# Reading an Antibody Interface with the Toxin RelE

A glutamate sits on a strand of our target, flanked by an isoleucine and a phenylalanine, with an arginine on a helix nearby. How should an antibody meet this mix of charge and hydrophobic surface? The target is the addiction module toxin RelE from Gammaproteobacteria, and the binder is an antibody Fv. Every structure and binding effect here is computed, and none is measured.

Target sequence: MKKMITIIEFAGFLSQVGNSISPDERDEFITYIANNPEVGDIIPGTGGVRKVRWGSKDKGKSGGVRVIYYFYNESAPIFLLTVYGKGEKENLSPEQKKQISALAQVLKAECKLNRSQHYD

Starting design: VH: QVQLVQSGSELKKPGASVRISCKASGYTFTKSIVNWVRQAPGQGLEWMGWIHPGNGRPTYAQAFTGRFVFSLDTSVNTAYLQINSLEAGDTAVYYCARSTQYRFFLFDYWGQGTLVTVSS VL: QSALTQPPSASGSPGQSVTISCTGTSSNWGIILVVSWYQQHPGSAPKLIIYEAVYRISGVPDRFSGSKSGNTASLTVSGLQAEDEADYYCSSTTFTNRSVFGGGTKLTVL

Predicted structure:
Amino acid sequence: MKKMITIIEFAGFLSQVGNSISPDERDEFITYIANNPEVGDIIPGTGGVRKVRWGSKDKGKSGGVRVIYYFYNESAPIFLLTVYGKGEKENLSPEQKKQISALAQVLKAECKLNRSQHYD
Amino acid sequence: QVQLVQSGSELKKPGASVRISCKASGYTFTKSIVNWVRQAPGQGLEWMGWIHPGNGRPTYAQAFTGRFVFSLDTSVNTAYLQINSLEAGDTAVYYCARSTQYRFFLFDYWGQGTLVTVSS
Amino acid sequence: QSALTQPPSASGSPGQSVTISCTGTSSNWGIILVVSWYQQHPGSAPKLIIYEAVYRISGVPDRFSGSKSGNTASLTVSGLQAEDEADYYCSSTTFTNRSVFGGGTKLTVL
């Protein structure tokens, strides 16, 4: 039986996503990541934040995007944290990495707390 | 066009049961969650829980874990809410509402509501 | 008691702007607060108007706008019209895919 996973789009993702991809491409990405939550590579030093490429190869679209997201397990949402275009940057700055790591720690704590309080 | 059509109003005595239907059309029934929402007269909206037609699993808000039963008939694209051992406090309008496929908390289409009146 | 707090009422005259707040009761909602707004006219089902705190649903007039700051989301109705008189609900989700509604705000157009 497939797990049913919801997506939560954070302000950092929402503020950037319209600059990078269309609403239809965004919906396709949401379908993709919901079915492949561990597809992105873990960014070292972030406590489990992942990066995944989208849209450059399957659609013939140039540029594509890199989506930064957090996935704890299938009992919690997938959190879309930010997105940037292929040509904008290859890696997060040390400051961005620190901010994302701090956010991931908060998300992890909330996912653990909610899991321990639920009756399943 | 997406549509959720609910069964008609019910007048019941305390201790009876009622079953409300919610027939879906215009989308793939098995791909979207059906939520149930209560609104007592003059009161706000109260999320009761949901059922996912793709796996048949209900989730109940804590206040609704007893006398309230969600079920489905996927052959006719219909969700059901059964309320057992009716009490006067169950008098309310009951809505079904569809979540978007991957944003489970966005209720984008609603049924017209079903008034259940529980009176001696 | 609701995890989302709204004022019970709000009012404005035609042409004015009114802002309705929605505040989470947990400190962690300020980091991850995902808010939707629903409009409900008397006798009708609620209608989704704003999602992800800021995005209007297609067909919703642009005088409806949403914003978020910290643990508070806001719905602003500018250029207030008589048909905007309705109940407004915010909603959000918990980390375990459970939904919650605010208590609702009755908007009166004077």

HC and LC mark the binder's heavy and light chains, and numbering is sequential along each chain. Each mutant is made from the working design, the best so far, and compared with it.

## Mutant 1

Suppose we introduce LC Asn97 to Arg and LC Arg98 to Lys. What happens to binding?

Result: It probably weakens greatly, so we keep the starting design.

LC Asn97 only grazes target Thr6 and Pro77, and LC Arg98 has no steady partner. The mutant cannot be placed reliably on the target. A long, charged arginine may fit poorly at LC 97, but such faint contacts do not explain the loss.

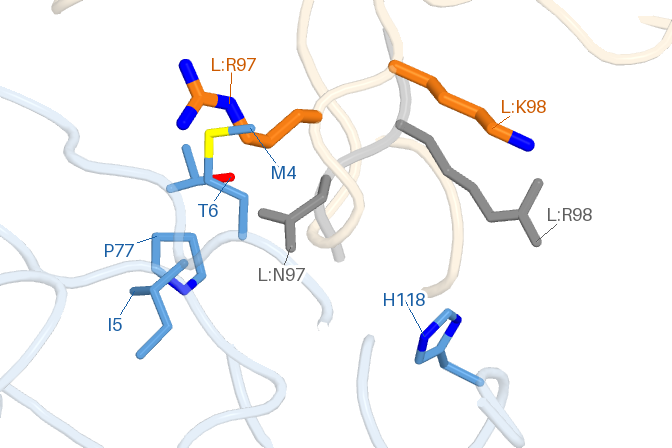
LC Asn97 to Arg and LC Arg98 to Lys, with old side chains gray, new ones orange, and target residues, including Thr6 and Pro77, blue. Throughout, dashed lines are the polar contacts of just the one model drawn; the text counts only contacts that most of the models share.

## Mutant 2

Do HC His52 to Asn and LC Phe95 to Val strengthen or weaken the complex?

Result: They are predicted to strengthen it greatly, and both enter the working design.

Either side chain at HC 52 rests against target Met4. LC Phe95 reaches target Phe79, Leu107, Glu110 and Asn114, while valine keeps Leu107 and Glu110. A compact hydrophobic group may sit more easily against this helix, though we cannot divide the credit between the substitutions.

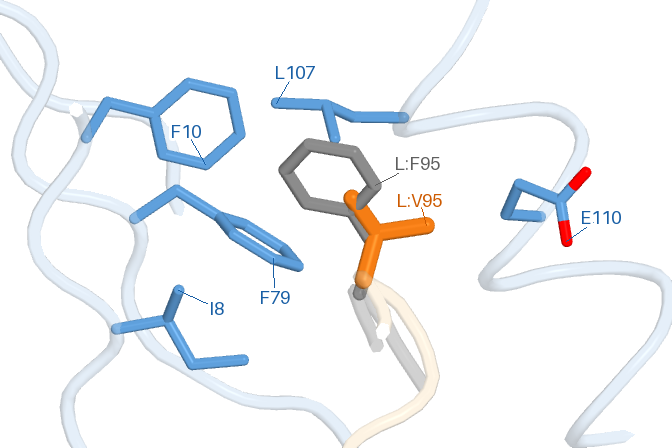
LC Phe95 to Val near target Phe79, Leu107 and Glu110, with the old binder overlaid on the new pose.

## Mutant 3

Rate HC Arg103 to Lys with LC Thr96 to Ser: helps, hurts, or neutral?

Result: Hurts predicted binding badly. We keep neither.

Lysine, like arginine, forms a salt bridge with target Glu9 near the positive target Arg26. LC 96 moves from target Glu110 to Asn114. The binder shifts, gaining some contacts but pulling LC Trp29 off target Leu103 and Val106, and LC Leu33 off target Phe10. That lost hydrophobic packing may be the cost.

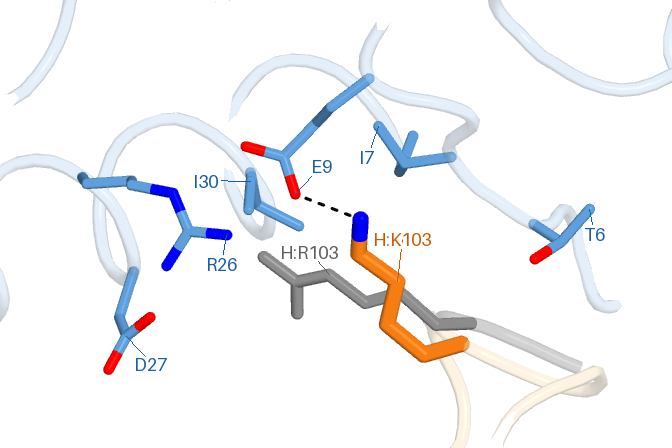
HC Arg103 to Lys near target Glu9 and Arg26.

## Mutant 4

After HC Phe104 to Asn and LC Val34 to Gly, how well does the antibody bind?

Result: Probably far less well. The working design stands.

HC Phe104 lies across target Met4, Ile5 and Thr6, and its backbone hydrogen-bonds to Thr6. LC Val34 brushes target Glu9 and Leu14. No dependable pose emerges for the mutant. Both substitutions remove hydrophobic surface, which plausibly deprives this stretch of the target of its cover.

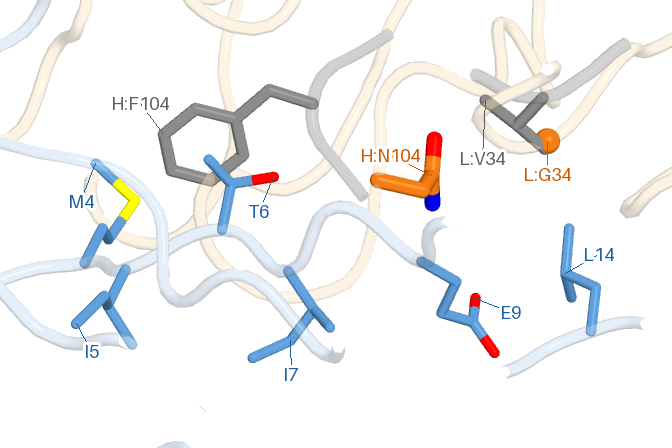
HC Phe104 to Asn and LC Val34 to Gly, overlaid on the earlier pose near target Met4, Ile5, Thr6 and Leu14.

## Mutant 5

Suppose we make HC Lys31 to Asp, HC Gln101 to Arg and LC Trp29 to Leu. What becomes of binding?

Result: It likely falls sharply, and we discard all three.

LC Trp29 leans on target Leu103 and Val106, whereas leucine finds no steady partner. HC 31 loses a faint contact with target Met4, and HC 101 still skims target Ile5. LC Ile31 and Ile32 replace LC Leu33 against target Phe10. Either the lost ring or the altered charges could be responsible.

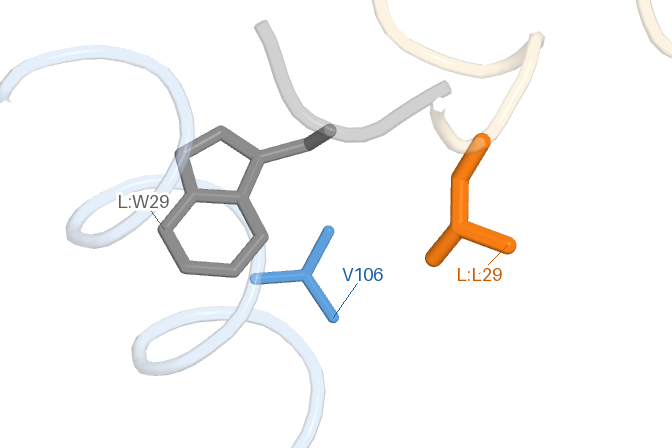
LC Trp29 to Leu near target Val106, with the old binder overlaid on the new pose.

## Mutant 6

Do LC Tyr55 to Asn and LC Thr93 to Asp strengthen or weaken the complex?

Result: They weaken the modelled complex severely and are dropped.

LC Tyr55 lies against target Arg26, and LC Thr93 just reaches target Ile8. Without a trustworthy mutant pose we can only infer: asparagine offers arginine no aromatic face, and aspartate brings a charge beside a hydrophobic side chain.

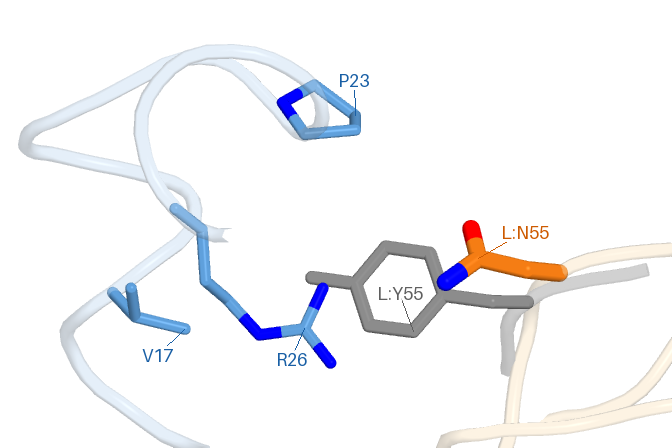
LC Tyr55 to Asn, overlaid on the earlier pose near target Val17, Pro23 and Arg26.

## Mutant 7

Is HC Thr59 to Leu with LC Tyr51 to Lys helpful, harmful, or neutral?

Result: Very harmful in the prediction. Neither stays.

HC 59 grazes target Tyr119 before and after. The framework residue LC Tyr51 lightly touches target Arg26, but lysine does not, and the shifted binder also loses the contact of LC Tyr55 with that arginine. Added positive charge may be unwelcome here.

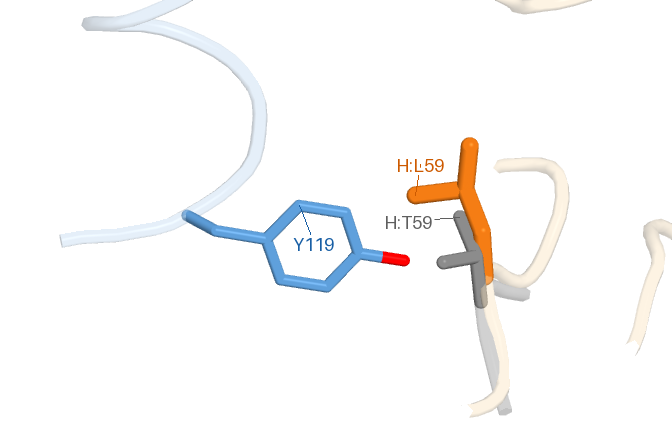
HC Thr59 to Leu near target Tyr119, with the old binder overlaid on the new pose.

## Mutant 8

After HC Thr30 to Glu, HC Ser32 to Ala and LC Val95 to Pro, how good is binding?

Result: Probably much poorer, so the working design is unchanged.

Proline keeps valine's contact with target Glu110 but loses Leu107, and LC Trp29 leaves target Val106. Both HC positions initially brush target Met4, and only HC 32 still does. New HC contacts with target Met1 and Met4 apparently cannot offset a looser hold on the helix.

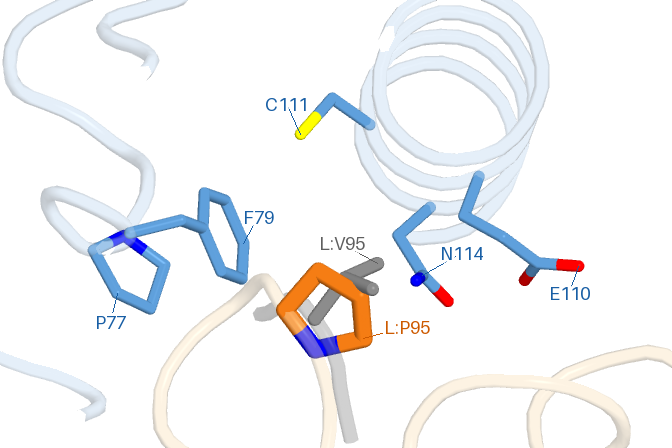
LC Val95 to Pro near target Phe79 and Glu110, with the old binder overlaid on the new pose.

## Mutant 9

Suppose HC Lys31 to Asp comes with LC Trp29 to Gly. What does binding do?

Result: It probably weakens, and we set both aside.

Glycine gives up the ring's packing against target Leu103 and Val106, though its backbone hydrogen-bonds to target Glu110. The pose shifts, and LC Ile31 takes over at target Val106. HC Asp31 again misses target Met4. It is shared with mutant 5, so we cannot blame the missing tryptophan alone.

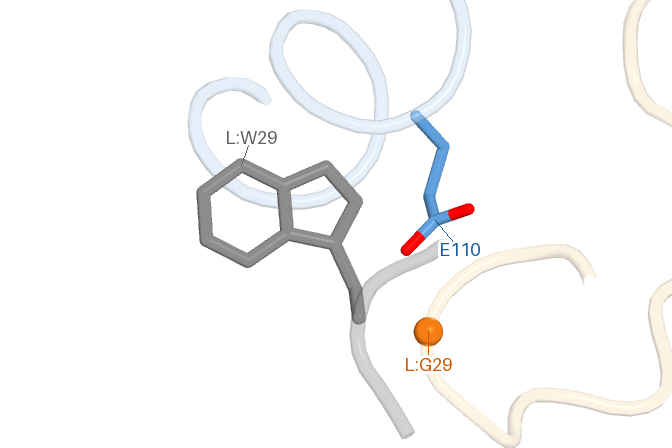
LC Trp29 to Gly near target Glu110, with the old binder overlaid on the new pose.

## Mutant 10

Do HC Arg103 to Lys, LC Ile32 to Leu and LC Val34 to Pro tighten or loosen the complex?

Result: They are expected to tighten it, and all three join the working design.

Lysine keeps the salt bridge to target Glu9 and adds packing against target Ile7 and Glu9. Where LC Ile32 has no steady contact, leucine meets target Phe10 and makes a backbone-to-backbone hydrogen bond with target Ala11. Proline settles against target Ile8. The same lysine appears in the much poorer mutant 3, suggesting that its companions matter.

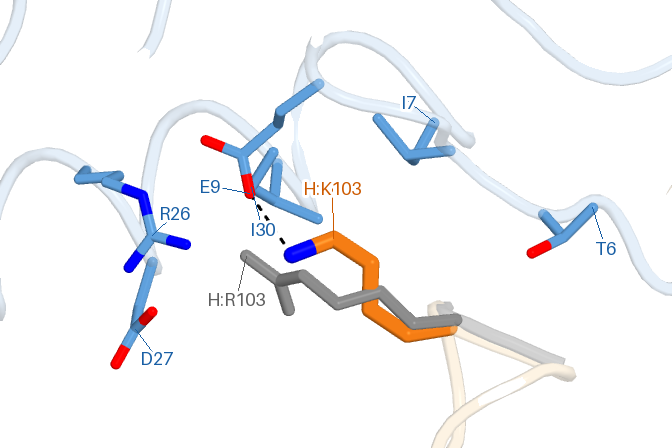
HC Arg103 to Lys near target Ile7, Glu9 and Arg26.

## Mutant 11

Rate HC Phe104 to Arg with LC Glu52 to Lys: helps, hurts, or neutral?

Result: Hurts computed binding greatly. Both are discarded.

Although near target Glu9, LC Glu52 contacts target Leu14 and forms a salt bridge with target Arg26, which lysine would be expected to repel. HC 104 again loses the ring that covers target Met4, Ile5 and Thr6. The mutant's placement is too uncertain to confirm either explanation.

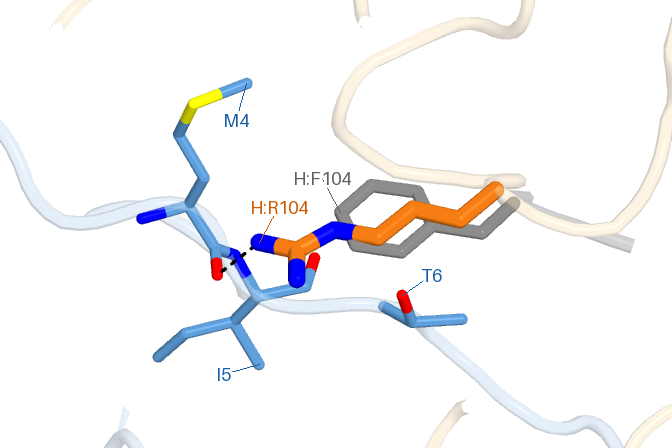
HC Phe104 to Arg near target Met4, Ile5 and Thr6.

## Mutant 12

After LC Trp29 to Leu and LC Ile31 to Ser, how well does the antibody bind?

Result: Probably about as well as before. We retain the working design.

LC Trp29 now spans target Phe10, Leu103, Val106 and Leu107, while leucine contacts target Ala102 and Leu103. LC 31 skims target Ala11 either way. The contacts do not explain this tolerance, but the large ring appears replaceable in this setting.

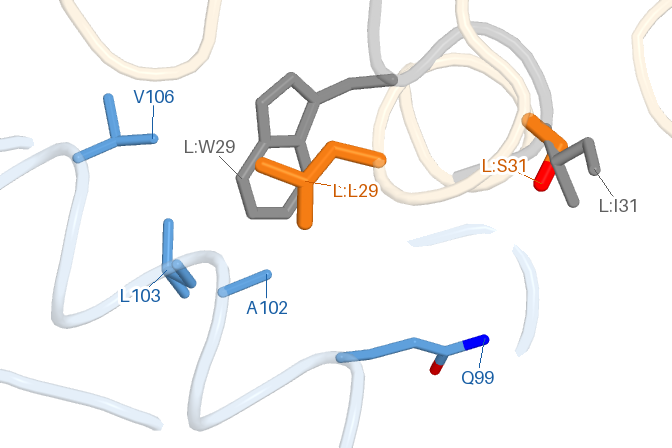
LC Trp29 to Leu and LC Ile31 to Ser near target Ala102, Leu103 and Val106, with the old binder overlaid on the new pose.

## Mutant 13

Suppose we introduce LC Leu33 to Asp and LC Tyr51 to Lys. How does binding respond?

Result: It likely drops steeply, so neither is kept.

LC Leu33 presses against target Phe10, whereas aspartate merely grazes target Ala11. Neither residue at LC 51 makes steady contact. The binder shifts, gaining packing at target Tyr119 but losing the backbone bond to target Ala11 and contacts with target Ile8 and Arg26. Aspartate probably suits a phenyl ring poorly, though the lysine, shared with mutant 7, is also suspect.

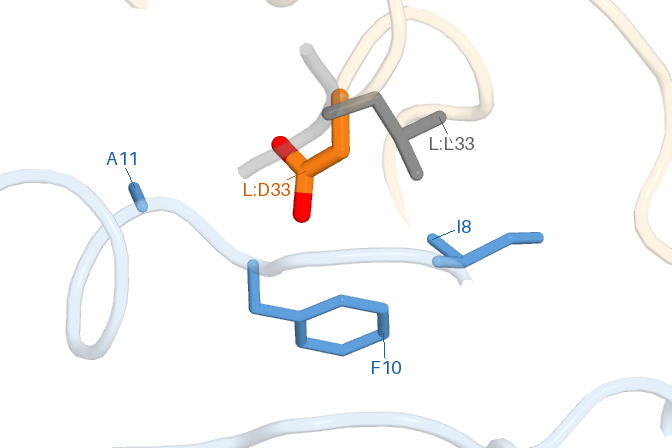
LC Leu33 to Asp near target Ile8, Phe10 and Ala11.

## Mutant 14

Do LC Ile31 to Val, LC Leu32 to Ile and LC Thr93 to Asn strengthen or weaken the complex?

Result: They are predicted to weaken it greatly and are left behind.

In a shifted pose, LC Ile32 reaches target Phe10 and Leu107 but lacks leucine's backbone bond to target Ala11. LC 31 also leaves that alanine, LC 93 nearly loses target Ile8, and LC Val95 leaves target Leu107. Together, these modest changes seem to unseat the light chain.

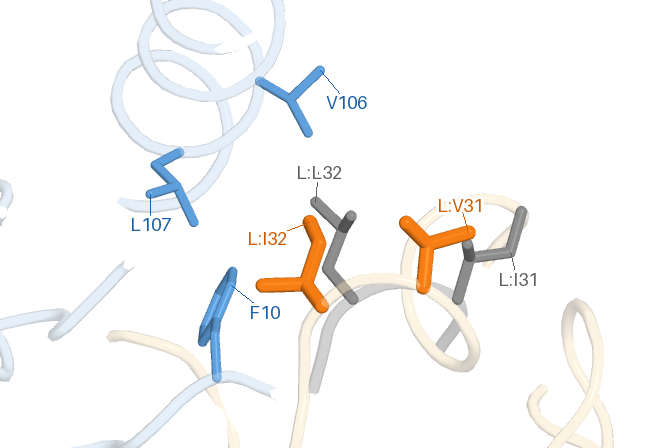
LC Leu32 to Ile and LC Ile31 to Val near target Phe10, Val106 and Leu107, with the old binder overlaid on the new pose.

## Mutant 15

Does LC Thr96 to Ser with LC Asn97 to Gly help, hurt, or do neither?

Result: It helps predicted binding, and both substitutions are carried forward.

LC Thr96 rests on target Asn114, and LC Asn97 on target Thr6. Their replacements touch only lightly: serine at target Asn114, glycine at target Ile8, and both at target Pro77 and Tyr119. Elsewhere, HC Arg57 gains a salt bridge with target Asp120. A slimmer loop may let the target's tail settle against the heavy chain.

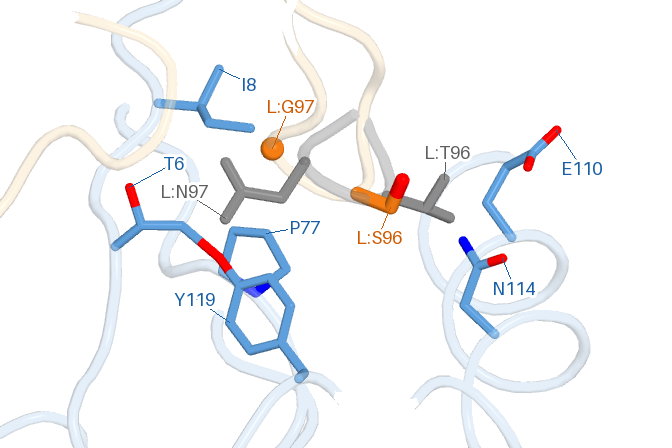
LC Thr96 to Ser and LC Asn97 to Gly near target Thr6, Pro77, Asn114 and Tyr119.

## What does this target want?

Mutant 15 is the best design overall and also carries the substitutions of mutants 2 and 10. It is predicted to bind far better than the start, with a confidently modelled interface.

Final design: VH: QVQLVQSGSELKKPGASVRISCKASGYTFTKSIVNWVRQAPGQGLEWMGWINPGNGRPTYAQAFTGRFVFSLDTSVNTAYLQINSLEAGDTAVYYCARSTQYKFFLFDYWGQGTLVTVSS VL: QSALTQPPSASGSPGQSVTISCTGTSSNWGILLPVSWYQQHPGSAPKLIIYEAVYRISGVPDRFSGSKSGNTASLTVSGLQAEDEADYYCSSTTVSGRSVFGGGTKLTVL

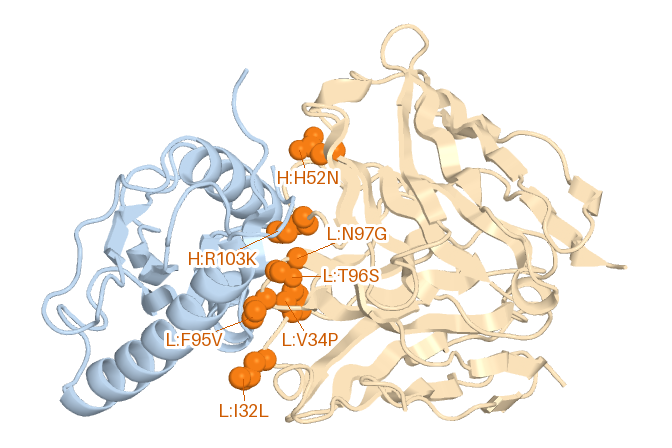
The whole final complex, with the target pale blue, the binder pale orange, and side chains that differ from the start as orange spheres.

The predictions favor a heavy chain that follows the target's early strand. HC Tyr102 makes backbone hydrogen bonds with target Thr6 and Ile7 while packing against target Ile30, Thr31 and Ala34. Aromatic HC Phe104 covers target Met4 through Thr6. Positive side chains at HC 103 and 57 pair with target Glu9 and Asp120, respectively.

On the light chain, they favor leucines at LC 32 and 33 beside target Ala11 and Phe10, compact LC Pro34 and Thr93 against target Ile8, and small residues at LC 96 and 97. Hydrophobic LC Val95 and Trp29 meet the helix around target Leu107, although leucine can serve at LC 29. Acidic LC Glu52 and aromatic LC Tyr55 flank target Arg26.

The predictions disfavor mutants that lose the ring at HC 104 or LC 55, put aspartate beside target Ile8 or Phe10, or place lysine at LC 51 or 52. Since every substitution comes in company, each of these preferences remains an inference.